User: The target is single-stranded DNA-binding protein from unclassified Candidatus Gastranaerophilales.

Target sequence: MIKTLKGKLKMNEFKILGRLNWLKIQYFDNGTCMTSIYLGKKKPKVDEYETFPILFFNTRKDNVAERIAENCVQGDYIRINGKITVNEYETKDGKKRSKIELIGWNFKKVRWNAELNKYEDIDIDNDENITSDTEQAA

Starting minibinder: NEEEEELSKRERFNRLKTRFRQLMDEFERNGGKGLEELMSVYIELFQVGAQLPPSAHEEFAEVADEFARLINRFQ

Co-folded model of the target and the binder:
């Protein structure tokens, strides 16, 4: 009977890392911008892939659908954060159908780091002149 | 049984593709009404295509291009 805090009951997040197999950006006349992607992820222990269909939408504060289409290309590895929603519609014969949707709200390009045996984030900001190559401090 | 499920998914994808094109034709003929149903069918086609081999991804891309061109004409 303990009542929950509103914020904690609203947890709805996913995080997934995979290979960008395909994307398509579309603009609509109401100002909506949507990017559809297929994200591929290899199944453990088998030579098979799962494909995750993920949608991105621009918001007033973040043009994320445009950002992913402008910054990512087929073959990139990316980590996506987002939410899970239900898409409902009615068929012509009156049956309701529902499908789980993955809506991305953020992404990061990643690369494999063989020395650490893991993926690591890539900063997308232009390398602001890499003095960080540490030519220095020796 | 996996073979039957894949045939069912391919058949569903094909039916959705046909339905989507019918809806696009209706949208064009009725002056741009029905975008909500178009989007619902687009999303379902997109999701079913994800469960099929890569050739379906190319088929979906063609339909998405048709959709984008149609919407652009109504803006």

None of these binders has been made or tested; structures and binding effects alike are predictions.

Binder Tyr42 hydrogen-bonds to target Gln26 and Ser36 and rests against Gln26 and Met34. With Y42E, is predicted binding increased, decreased or unchanged?

Model: Greatly decreased. Glu42 only grazes target Gln26, Phe28 and Met34, and both hydrogen bonds disappear. A short, charged side chain probably cannot replace the ring's reach and packing. The starting design remains the current lead.

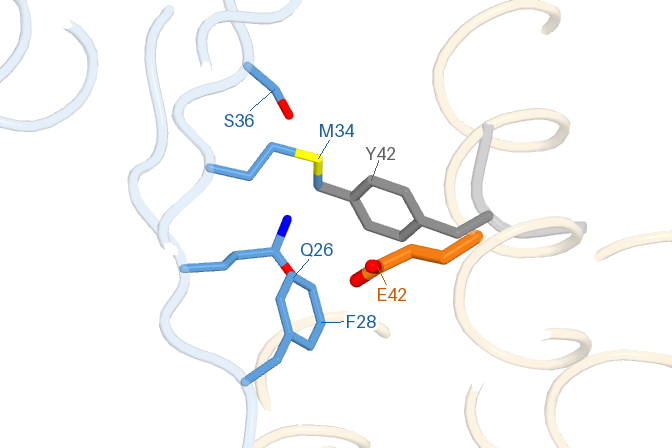
Y42E beside target Gln26, Phe28, Met34 and Ser36, with the old side chain gray, the new one orange and target residues blue. In every panel, a dashed line is a polar contact in that particular model; the discussion ignores those that don't recur across predictions.

User: Binder Ser40 brushes target Asn87 and Tyr89, while Ile43 packs against target Leu55 and Glu101. Do S40A and I43Q make predicted binding better or worse?

Model: Worse. Ala40 has no stable contact, and Gln43 only skims target Leu55, Asn87 and Glu101. Losing isoleucine's hydrophobic packing is a plausible cause, though the two substitutions cannot be separated.

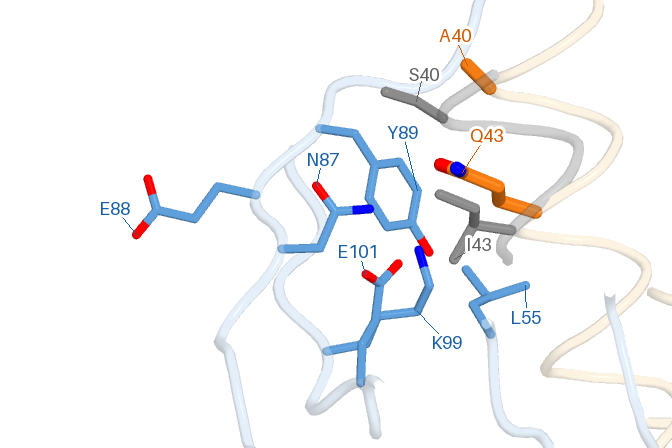
S40A and I43Q near target Leu55, Asn87, Tyr89 and Glu101.

User: Binder Glu44 lies against target Tyr89. True or false: the E44D design and the current lead bind about equally?

Model: False; the variant is predicted to bind better. Asp44 hydrogen-bonds to target Tyr89 and forms a salt bridge with Lys99, which also gains a backbone hydrogen bond with binder Ser40. The shorter side chain seems to position the same charge more usefully. This design becomes the current lead.

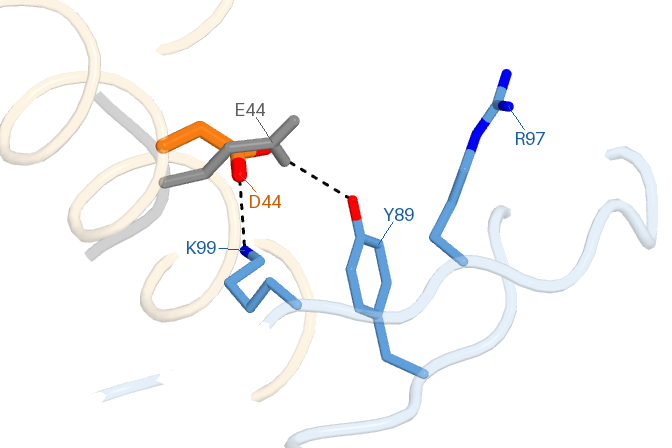
E44D with target Tyr89, Arg97 and Lys99.

User: Ala64, in the binder's third helix, touches target Lys24 and shares a backbone hydrogen bond with Gln26. How would you classify A64L?

Model: Predicted binding decreases. Leu64 contacts target Trp22 and Lys24, but hydrogen bonds to target Gln26 and Asp29 are lost. The added bulk may keep the helix from sitting close.

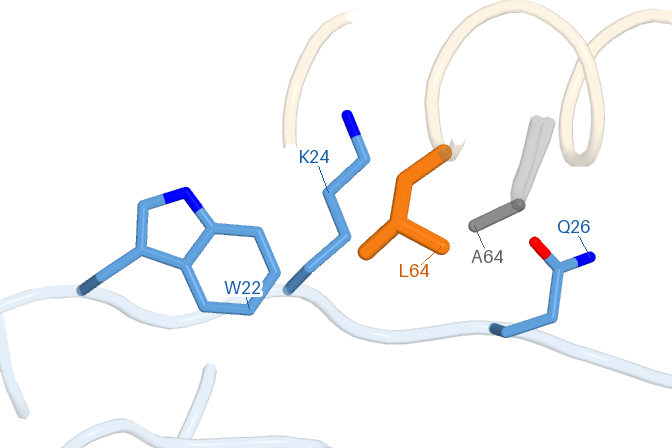
A64L with target Trp22, Lys24 and Gln26.

User: Binder Glu2 is near the like-charged target Glu48. Binder Phe46 nestles among target Ser36, Ile37, Tyr38, Pro53, Ile54 and Leu55, with a backbone hydrogen bond to Tyr38. Is binding better or worse with E2K and F46P?

Model: Far worse in the prediction, which finds no reliable bound arrangement. Proline removes a broadly contacting ring and probably distorts the second helix, although E2K may contribute too.

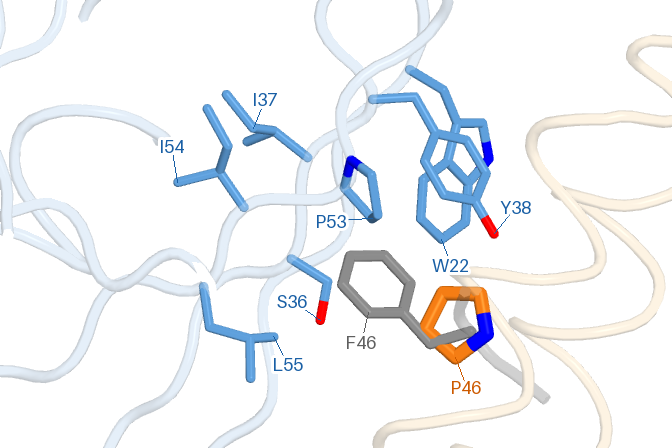
F46P overlaid on the earlier design's pose, near target Ser36, Tyr38, Pro53 and Leu55.

User: Binder Ala50 sits against target Tyr38, Thr51 and Pro53, with a backbone hydrogen bond to Tyr38. A50M leaves binding about equal: true or false?

Model: False; predicted binding is far worse. Met50 keeps those contacts and adds target Phe52, so its contacts alone do not explain the drop. The space may be too tight for methionine.

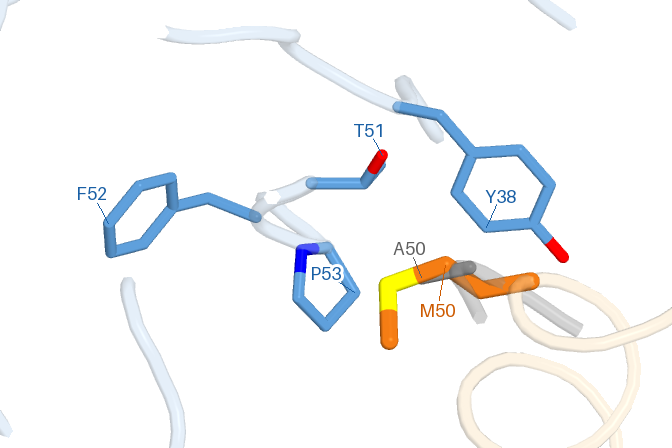
A50M with target Tyr38, Thr51, Phe52 and Pro53.

User: Back at binder Ala64, beside target Lys24 and Gln26, does A64R increase binding, decrease it or leave it unchanged?

Model: Predicted binding decreases sharply, and no dependable pose emerges. As with leucine, size is a likely problem, perhaps compounded by a positive charge near target Lys24.

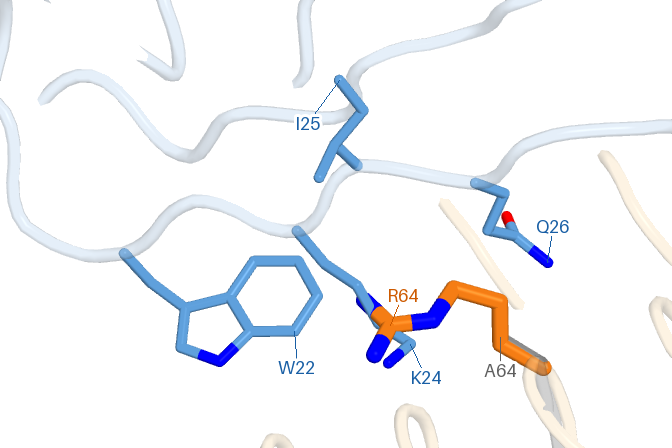
A64R overlaid on the earlier design's pose, near target Trp22, Lys24 and Gln26.

User: In the current lead, binder Ile43 touches target Lys99 and Glu101. Binder Asn72 touches target Phe28 and Asp29, hydrogen-bonding to the latter's backbone. Better or worse with I43Y and N72K?

Model: Binding is expected to be worse. Tyr43 keeps both partners and adds target Leu55, but Lys72 makes no lasting contact, and binder Gln75 loses its hydrogen bond to target Asn30. A loosened binder C-terminus could be responsible, as could the larger ring.

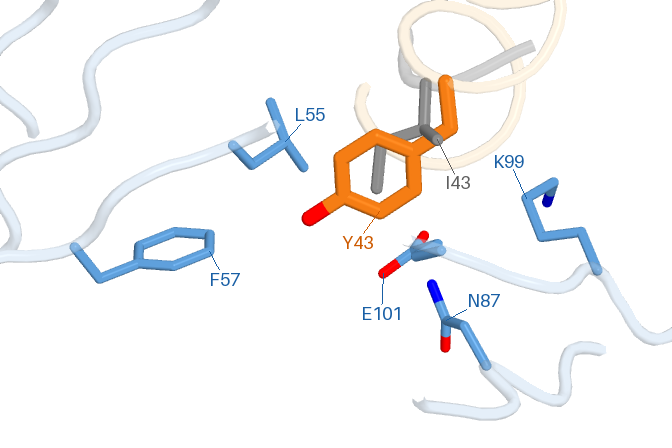
I43Y with target Leu55, Lys99 and Glu101.

User: Binder Gln47 contacts target Pro53 and hydrogen-bonds to the backbone of Ile100. Is it true that Q47K binds about as well as the current lead?

Model: True, they are predicted to bind about equally. Lys47 loses the packing but still donates a hydrogen bond to target Ile100, which may be what matters here. The substitution is not carried forward.

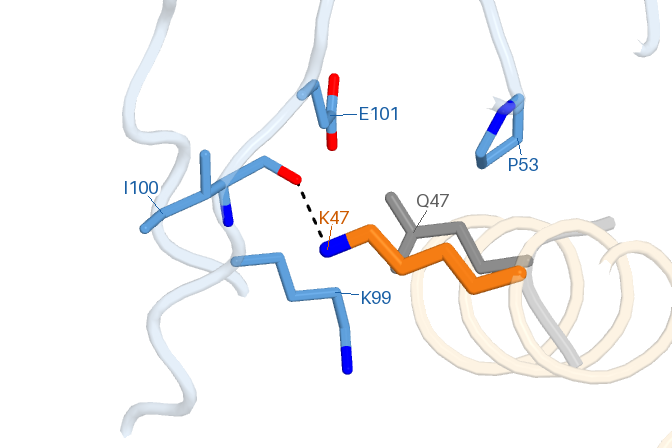
Q47K with target Pro53, Lys99 and Ile100.

User: Binder Glu37 makes only glancing contact with target Lys92. Classify the effect of E37R.

Model: Modelled binding is decreased. Arg37 finds no steady partner. Little direct contact is lost, so the cause may be electrostatic, with repulsion from target Lys92 replacing attraction.

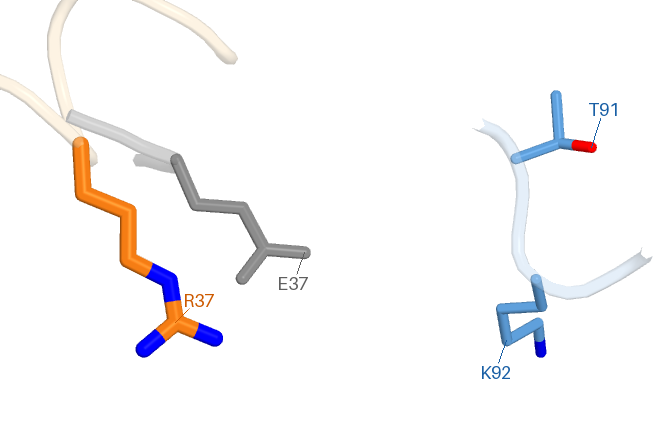
E37R with target Thr91 and Lys92.

User: Binder Ala50 faces target Tyr38, Thr51 and Pro53, and the binder's terminal Gln75 touches target Asn30 and bonds to its backbone. Do A50Q and Q75N leave binding better or worse?

Model: Far worse, by prediction. Gln50 retains alanine's contacts, while Asn75 loses the hydrogen bond and rests against target Asp29. Crowding at position 50 would fit the methionine result, but either substitution could contribute.

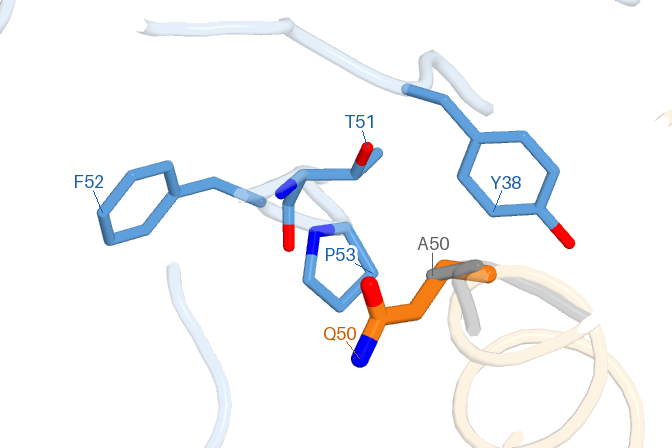
A50Q with target Tyr38, Thr51, Phe52 and Pro53.

User: At that same binder alanine, the claim is that A50V alone matches the current lead. True or false?

Model: False; it is predicted to bind worse, though less severely than A50M. Val50 keeps the same target partners, while the distant binder Gln75 loses its hydrogen bond. Even a small branched side chain may crowd this spot, and valine also suits helices less well.

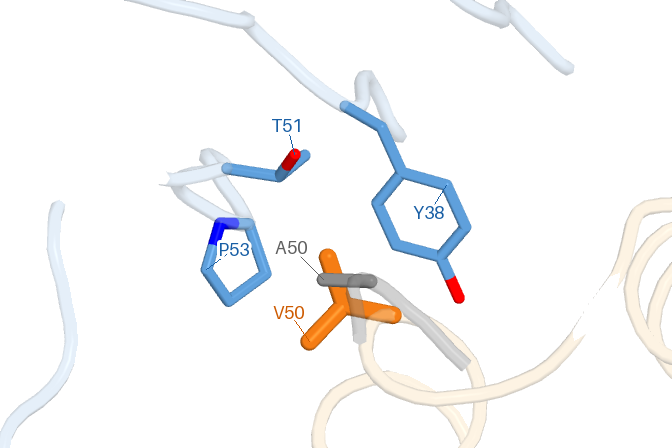
A50V with target Tyr38, Thr51 and Pro53.

User: Glu26, in the binder's first helix, forms a salt bridge with target Lys92. With E26D and A50G together, is binding increased, decreased or unchanged?

Model: Essentially unchanged in the prediction. Asp26 loses the salt bridge, and Gly50 gives up packing but has backbone hydrogen bonds with target Tyr38 and Thr51. That fits a need for smallness at position 50, though the two effects could offset each other. Neither substitution is kept.

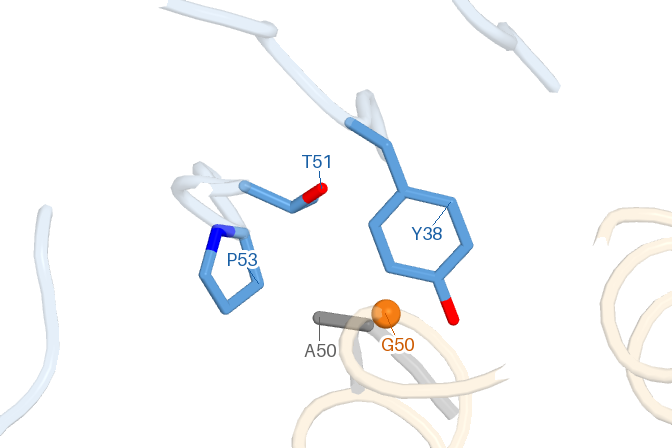
A50G with target Tyr38, Thr51 and Pro53.

User: Binder Tyr42 now hydrogen-bonds to target Gln26 and leans on Met34. Does Y42F bind better or worse?

Model: Predicted binding is worse. Phe42 packs against both but cannot make the hydrogen bond, and binder Ala64 and Asn72 lose theirs too. Given the larger drop with glutamate, both ring and hydroxyl appear useful.

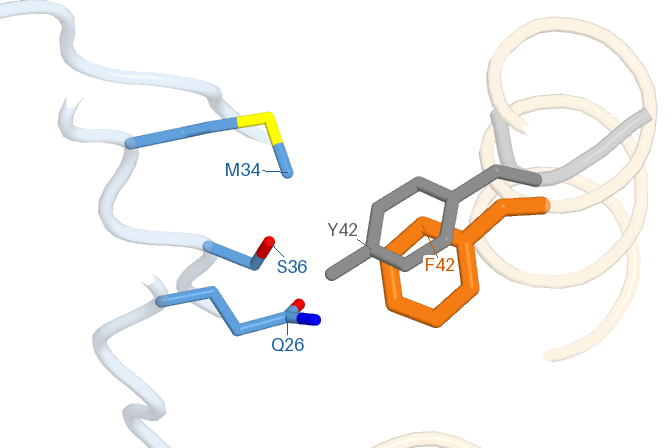
Y42F with target Gln26, Met34 and Ser36.

User: Binder Arg21 has no stable target contact, while Ser40 now touches target Tyr89 and hydrogen-bonds to it and Lys99. True or false: R21H with S40G leaves binding about equal?

Model: False; the pair is predicted to bind better. His21 also lacks a steady contact and Gly40 only brushes target Asn87 and Tyr89, but binder Glu36 and Glu37 now pack against that tyrosine, and Glu37 reaches target Thr91. Removing the serine side chain may let the helix settle closer, although R21H cannot be ruled out. Both join E44D in the current lead.

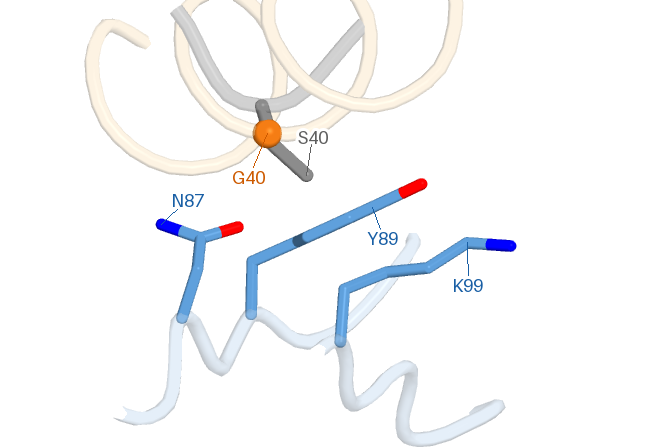
S40G with target Asn87, Tyr89 and Lys99.

User: Binder Asp65 forms a salt bridge with target Lys24. How would you classify D65N?

Model: Predicted binding decreases. Asn65 still hydrogen-bonds to target Lys24, but a neutral amide cannot form the salt bridge, suggesting that the charge matters. Asp65 stays.

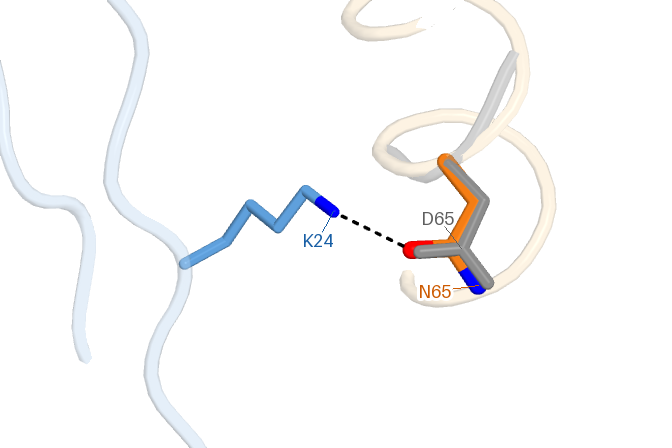
D65N beside target Lys24, with the old binder overlaid on the new pose.

User: Which design is best overall, and what does this target want from a binder?

Model: The design carrying R21H, S40G and E44D, which is predicted to bind far better than the start, with a confidently modelled interface.

Its sequence: NEEEEELSKRERFNRLKTRFHQLMDEFERNGGKGLEELMGVYIDLFQVGAQLPPSAHEEFAEVADEFARLINRFQ

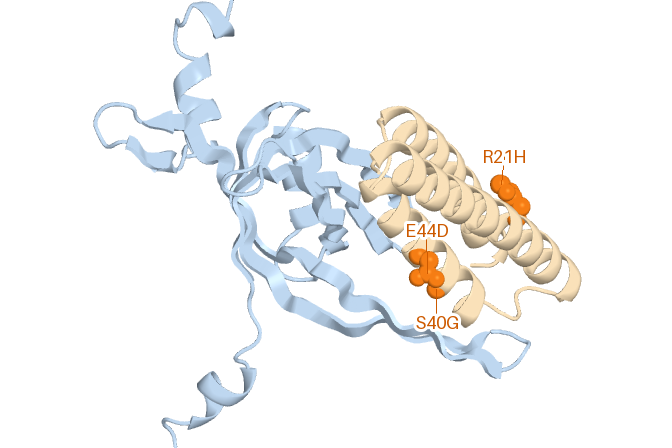
The final complex, with the target pale blue, the binder pale orange and the R21H, S40G and E44D positions as orange spheres.

The predictions favor an interface carried by the binder's second and third helices. At its center are two aromatics: Phe46, against the target strands bearing Tyr38 and Pro53, and Tyr42, whose ring meets target Met34 and whose hydroxyl reaches Gln26. Along the third helix, His57 and Phe60 cover target Trp22, while Phe67, Ala68, Ile71 and Asn72 gather around target Phe28.

Around this core, they favor acidic side chains near the target's lysines: Asp44 by target Tyr89 and Lys99, Asp65 by target Lys24, and Glu37 by target Lys92. Binder position 47 accepts glutamine or lysine as a hydrogen-bond donor. Keeping binder Ile43, Asn72 and Gln75 and placing glycine at 40 also look favorable, though that evidence comes from paired substitutions.

Binder positions 50 and 64 do best small, with alanine at both or possibly glycine at 50. The predictions argue against bulk at either site, proline in place of Phe46, loss of Tyr42's ring or hydroxyl, and neutralizing Asp65 or reversing the charge of Glu37.